The target is a cupin from Burkholderiales, possibly one domain of the full protein.

Target sequence: MINKEAWMAQVHALSGERVSLRPLGASLGQARTTAILKTPQLELIRLVLRQGATLPEHHVAGDMTLLCIEGSVELSLPTGVVSLQPQDLIHVTGGVRHGLVATADASLLLTIRL

Starting nanobody, with both chains numbered sequentially: QVQLQESGGGLVQAGGSLRLSCAASGRTFSSYAMGWFRQAPGKEREFVAAVSSNGGSTYNADSVKGRFTISRDNAKNTVSLQMNSLKPEDTAVYYCAANLLDVEYSEGLAYWGQGTQVTVSS

Here is the predicted structure of the unmutated complex.
Amino acid sequence: MINKEAWMAQVHALSGERVSLRPLGASLGQARTTAILKTPQLELIRLVLRQGATLPEHHVAGDMTLLCIEGSVELSLPTGVVSLQPQDLIHVTGGVRHGLVATADASLLLTIRL
Amino acid sequence: QVQLQESGGGLVQAGGSLRLSCAASGRTFSSYAMGWFRQAPGKEREFVAAVSSNGGSTYNADSVKGRFTISRDNAKNTVSLQMNSLKPEDTAVYYCAANLLDVEYSEGLAYWGQGTQVTVSS
């Protein structure tokens, strides 16, 4: 289902507004990927993946980071595969191709420099 | 990843119809949600319509509801926008966009075409 609010550039967290990144826990099974905030320079997304779900190989122009909040994922890089567990953070330089597969139901903080 | 090229723009009289097409290159086209946006001079880019990766869900902006229809053909790697009952306020550059997050829109994971001009004369 298309998220019409996101495609219509809906309001995100405001300057100074606290956002919790605590694990969704029992709510993870009903959760969906959501945008947390976007400014002209920065985009933050809570990415939610079911076990076995993938993001196909791609790249973004700016630098990005992934922080695993809960669950587990494998990140495919030109240099090999990296497993991320809760509280693991990884930086991917802009332009570097990567892919992602959830090895358990997971949520992650995705940060992208725009 | 996907590369996009729009076609089908042009000059049309109010009340007329036009069909835009967006050709995508790349083996992962069926993994992307697809959308159309437009930008008139001096205005911010505006959402027009979107379709889910498998084609099962569509959404149109209120300003074009009932007049525009988005569709996709995953076998031909194309997305189309049928525009009927065109009005002068539909005049804009129309952009095809692909988004890697099928449900959610992400600016950082969006990929854009070059745009095609649509001009609706009164």

All structures and effects on binding described here are computed estimates that no experiment has tested.

## Variant 1: A33L + V103S

The binder's A33, in CDR1, rests against target W7, and V103, in CDR3, forms a backbone hydrogen bond with target N3. Replacing both is expected to reduce affinity greatly, and no reliable binding pose emerges. Leucine may crowd W7, although either replacement could be responsible. The starting design remains the template, the best design so far, on which each variant is built.

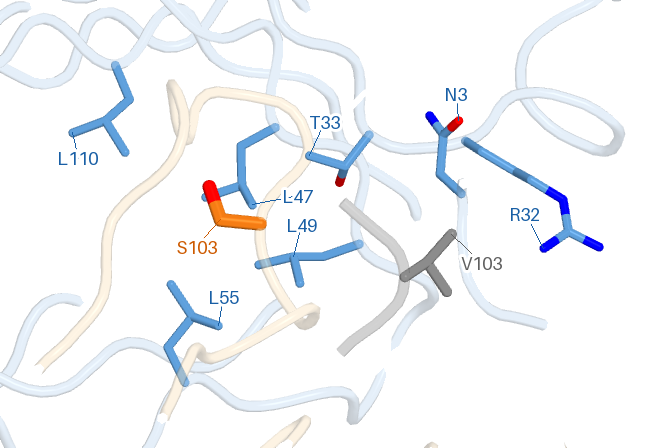
V103S overlaid on the template's pose near target N3, R32 and T33, with the old side chain gray, the new one orange and target residues blue. Here and below, any dashes link polar atoms that lie close in one sampled model; some don't hold up in repeat predictions, and the text doesn't count them.

## Variant 2: S52K + G108K

S52 in CDR2 touches target I2, while the backbone of G108 in CDR3 hydrogen-bonds to target E43. The double lysine variant is far inferior by the score and cannot be placed on the target with confidence. Both sites trade a small residue for a long, charged one, so crowding at either is plausible.

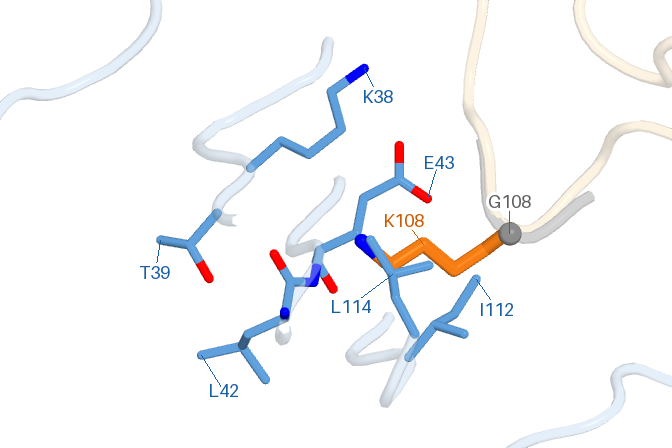
G108K overlaid on the template's pose near target K38, E43 and L114.

## Variant 3: Y111S

Y111, at the end of CDR3, hydrogen-bonds to the backbone of target H59. With serine, predicted affinity is essentially unchanged, and the template stays. S111 makes no lasting contact, while binder V103 picks up one with target M1. The tyrosine's bond appears dispensable, or its loss is offset.

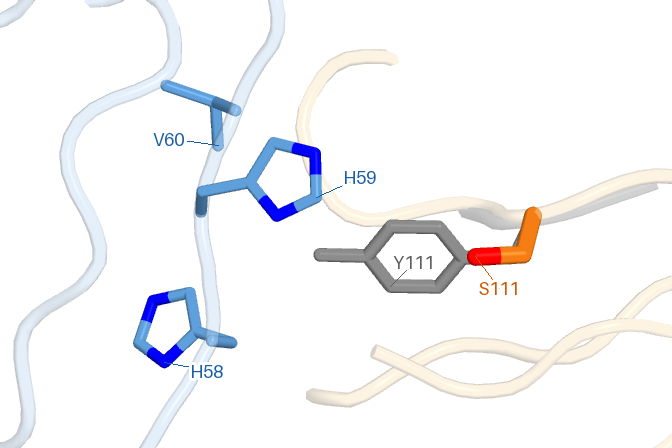
Y111S with target H58, H59 and V60.

## Variant 4: S106D + E107D

In CDR3, both S106 and the backbone of E107 hydrogen-bond to target E43, and E107 also lies against target L114. A large drop in affinity is predicted, with no dependable pose. Aspartate at 106 would put a negative charge beside E43, but shortening residue 107 may also matter.

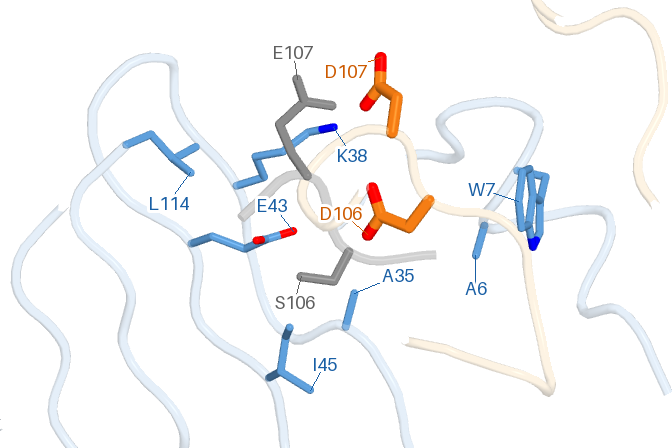
S106D + E107D overlaid on the template's pose near target K38, E43 and L114.

## Variant 5: L100I

L100 in CDR3 nestles among target L55, P56 and H58. Its isomer isoleucine proves far inferior by the score, leaving the binding mode uncertain. Isoleucine is similarly hydrophobic but branches closer to the backbone, which suggests that this site depends on shape.

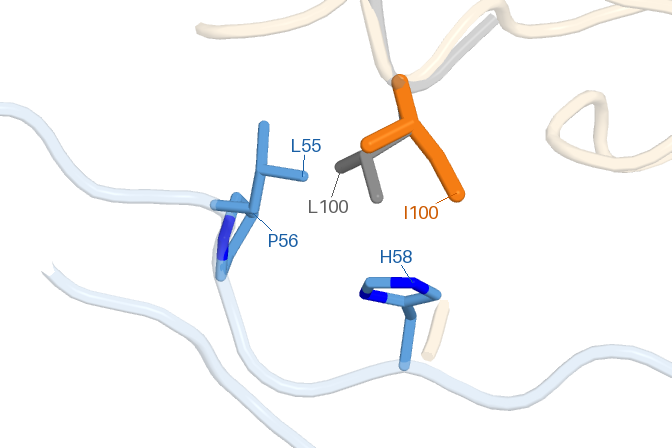
L100I with target L55, P56 and H58.

## Variant 6: S106R

Here the binder's S106, hydrogen-bonded to target E43, is replaced alone. Arginine is expected to reduce affinity sharply, and no convincing complex forms in the model. A positive charge might seem a good partner for glutamate, but the long side chain probably cannot fit where serine sits.

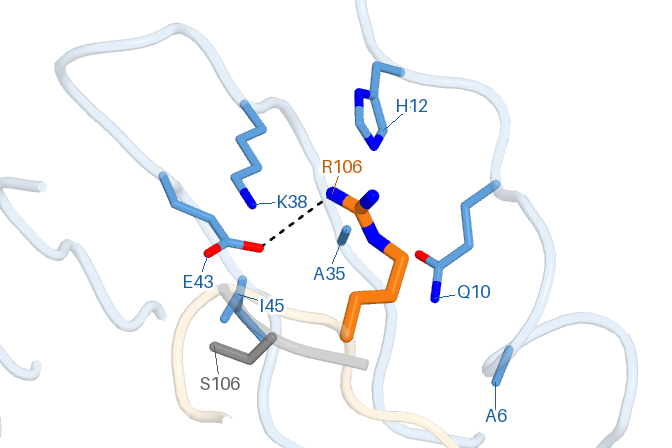
S106R with target K38, E43 and I45.

## Variant 7: S57T + L101F

S57 in CDR2 hydrogen-bonds to the backbone of target I2, and L101 in CDR3 leans on target I45. By the score this pair is much inferior to the template, and its pose is unresolved. Threonine retains a hydroxyl, so the bulky phenylalanine is a natural suspect, but the two effects cannot be separated.

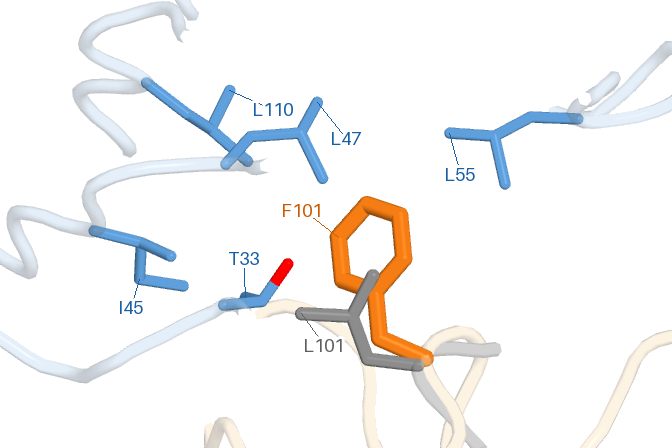
L101F with target T33, I45 and L47.

## Variant 8: S106N

Asparagine, neutral and polar, takes the place of the binder serine that bonds to target E43. Predicted affinity falls steeply, again without a trustworthy pose. Since acidic, basic and neutral replacements have all fared poorly here, the first as part of a pair, serine's small size and hydroxyl geometry seem more important than charge.

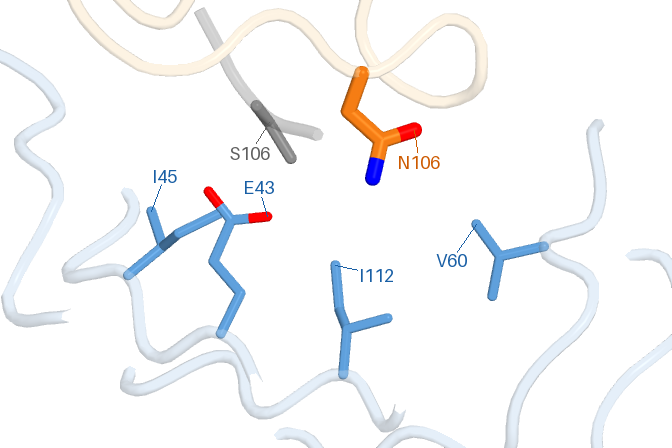
S106N with target E43, I45 and I112.

## Variant 9: Y105E

Y105 in CDR3 lies against A6 and W7 of the target's N-terminal helix. Glutamate is inferior by the score and yields no clear placement. The likely cost is exchanging an aromatic face for a charged group beside a nonpolar surface.

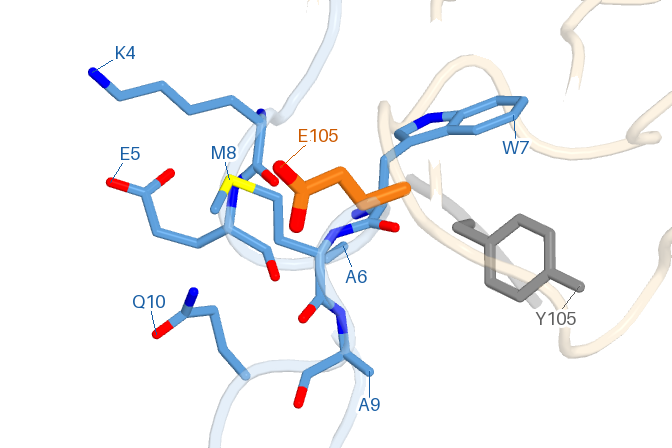
Y105E overlaid on the template's pose near target A6, W7 and Q10.

## Variant 10: E104I

E104 in CDR3 hydrogen-bonds to target N3 and touches target A6, T33 and T34. Isoleucine is expected to enhance affinity, and this variant becomes the template.

I104 gives up the hydrogen bond but keeps T33 and T34 and extends to target A35 and I45. Next to it, binder Y105 trades its packing on A6 for a backbone hydrogen bond with that residue. This patch of target strands is largely nonpolar, and probably suits a hydrocarbon side chain better than a carboxylate that must shed water to approach it.

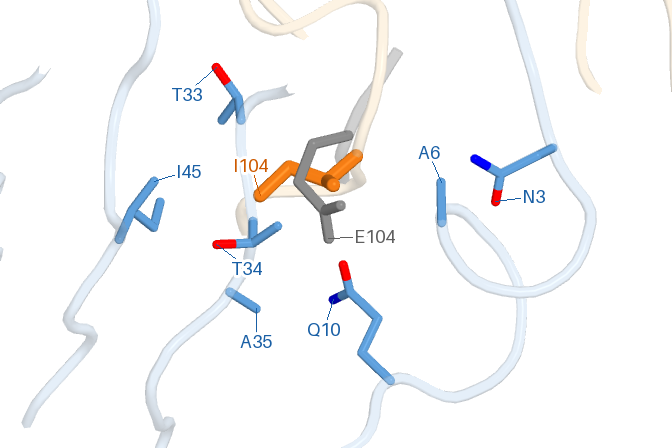
E104I with target N3, T33, T34, A35 and I45.

## Variant 11: S53R + Y105W

S53 in CDR2 has no persistent target contact. Binder Y105 now sits against target W7, with its backbone hydrogen-bonded to target A6 and Q10. The variant is superior by the score, so both replacements join E104I in the template.

W105 keeps the W7 contact and the Q10 bond, though the A6 bond goes, as does a contact between binder L101 and target L55. R53 stays clear of the target. The larger indole ring may cover W7 better, but the contacts show no obvious gain, and neither replacement can be credited alone.

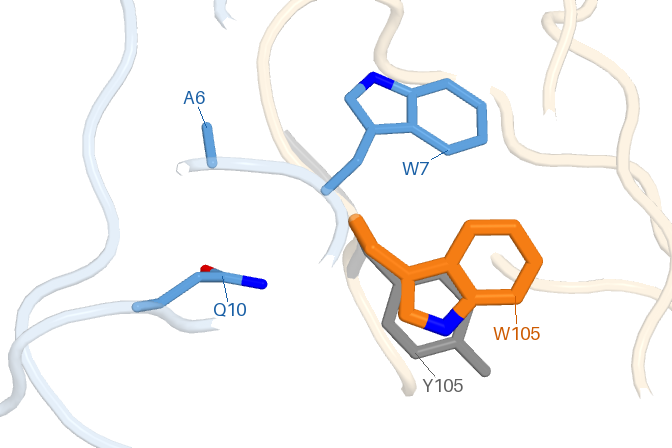
Y105W with target A6, W7 and Q10.

## Variant 12: T58I

T58 in CDR2 does not steadily touch the target. Isoleucine is about equivalent by the score and is not adopted. It also stays off the target, although its neighbor S57 gains a contact with target M1. Added hydrophobicity seems to offer little without a surface to meet.

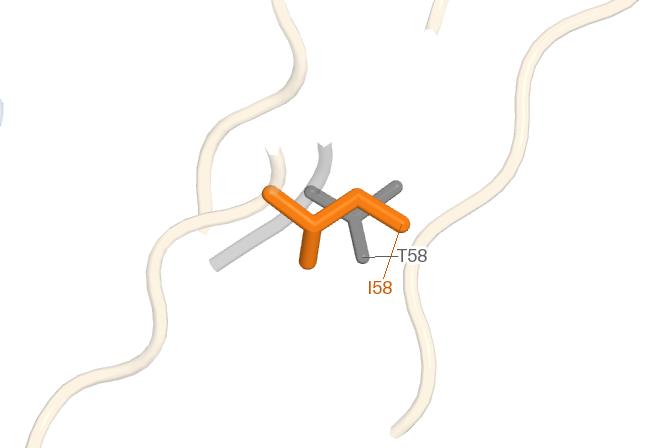
T58I, with no target residue close enough to be drawn.

## Variant 13: W105L

The binder's W105 packs against target W7 and bonds through its backbone to target Q10. Leucine is expected to reduce affinity substantially. It still reaches W7, but the Q10 bond disappears, and binder L100 and V103 lose touch with target P56 and R32, respectively. Together with Y105E, this suggests that a broad aromatic ring here helps seat the whole loop.

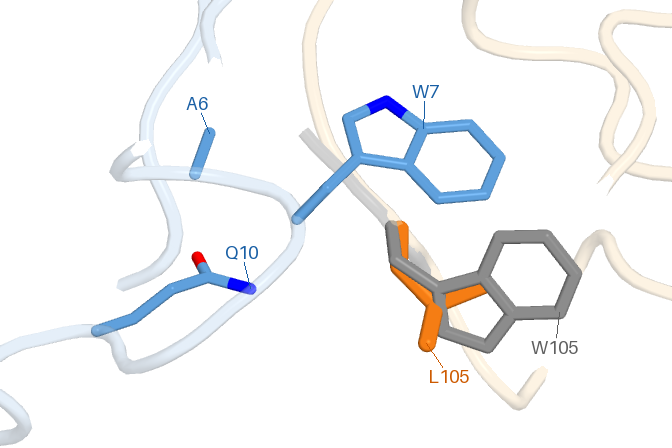
W105L with target A6, W7 and Q10.

## Variant 14: M34N + L101I

M34 in CDR1 only grazes target W7, while binder L101 contacts target I45. The variant is inferior by the score. N34 has no regular target contact, whereas I101 retains I45 and adds target T33, so the contacts do not readily explain the decline. Residue 34 usually points into a nanobody's core, where asparagine could be disruptive, but the branching of I101 may also contribute.

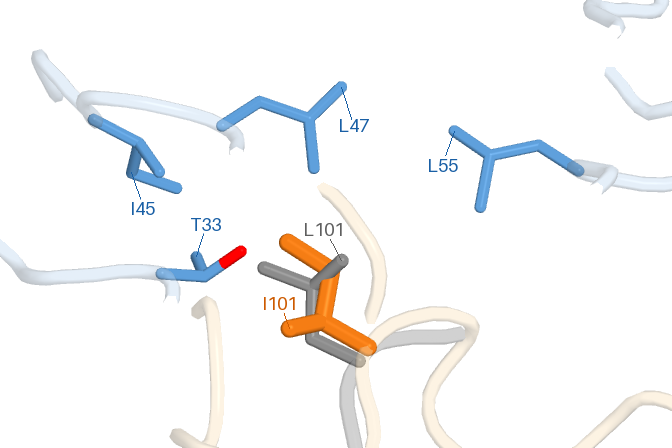
L101I with target T33, I45 and L47.

## Variant 15: G108D

The binder's G108 engages target E43 through a backbone hydrogen bond. Aspartate brings a large predicted loss of affinity and no credible pose. Repulsion from E43 is possible, as is simple lack of room for a side chain.

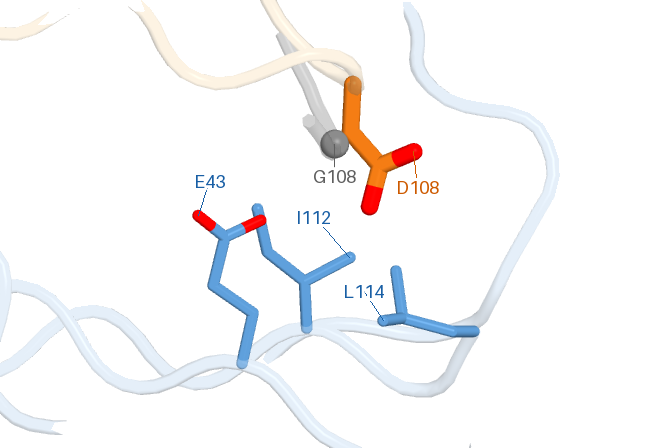
G108D with target E43, I112 and L114.

## Variant 16: G108R

The same binder glycine, bonded to target E43, now becomes arginine. This too is far inferior by the score, with its placement undetermined. Poor results with either charge, and with the earlier lysine pair, point to a need for glycine's compactness or backbone flexibility.

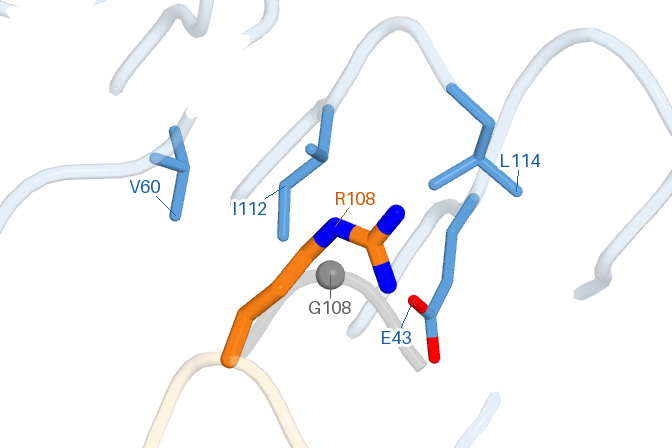
G108R with target E43, V60 and L114.

## Variant 17: E107Y

In the current template, binder E107 forms a salt bridge with target K38, packs against K38 and target L114, and bonds to target E43 through its backbone. Tyrosine is expected to reduce affinity markedly. It preserves the backbone bond and the packing on K38, but loses the salt bridge and L114. Glutamate's charge and reach probably both count, which would also fit the earlier pair containing E107D.

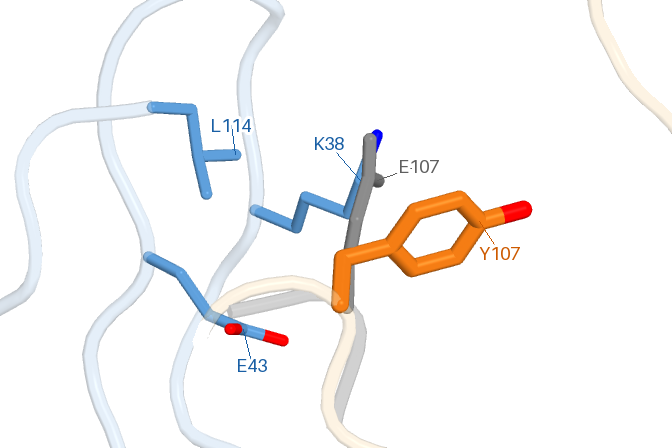
E107Y with target K38, E43 and L114.

## Variant 18: L109N

L109 in CDR3 makes a hydrophobic contact with target I112. Asparagine is greatly inferior by the score, and the model finds no secure pose. Although similar in size, its amide is presumably a poor match for this nonpolar spot.

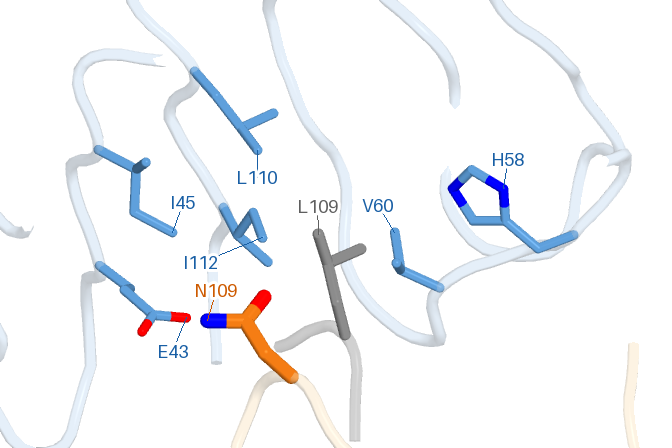
L109N overlaid on the template's pose near target V60, L110 and I112.

## What the predictions favor

The best design overall is variant 11, carrying S53R + E104I + Y105W. It is far superior to the starting nanobody by the score, although its interface is modeled with only moderate confidence.

Final sequence: QVQLQESGGGLVQAGGSLRLSCAASGRTFSSYAMGWFRQAPGKEREFVAAVSRNGGSTYNADSVKGRFTISRDNAKNTVSLQMNSLKPEDTAVYYCAANLLDVIWSEGLAYWGQGTQVTVSS

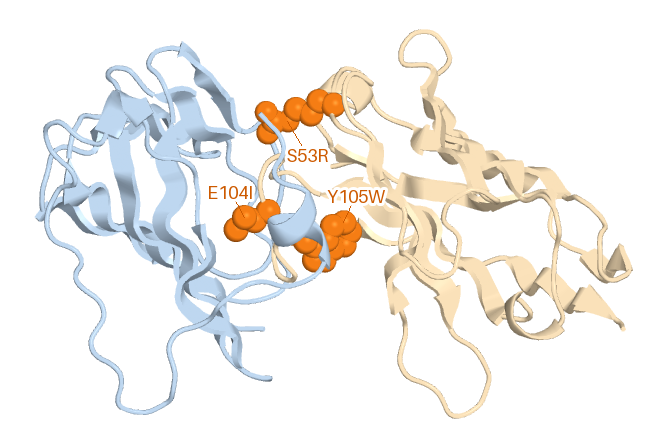
The final complex, with the target pale blue, the binder pale orange and the side chains that differ from the start shown as orange spheres.

The predictions favor an interface carried mainly by CDR3. Binder position 104 prefers a hydrophobic residue such as isoleucine against target A6, T33, T34, A35 and I45. Position 105 prefers a large aromatic ring against target W7, which binder A33, F47 and A50 also contact. Leucines are best retained at binder 100, against target P56 and H58, and at 109, against target I112. The same may hold for binder L101 on target I45, though it was replaced only in pairs.

Around target E43, the models favor the existing hydrogen-bonding arrangement: a small serine at binder 106, glutamate at 107 pairing with target K38, and glycine at 108. Binder positions 58 and 111 appear more forgiving.

The replacements to avoid are larger or charged residues at 106 and 108, nonaromatic ones at 105, loss of the glutamate at 107, a polar side chain at 109, and even the seemingly conservative isoleucine at 100.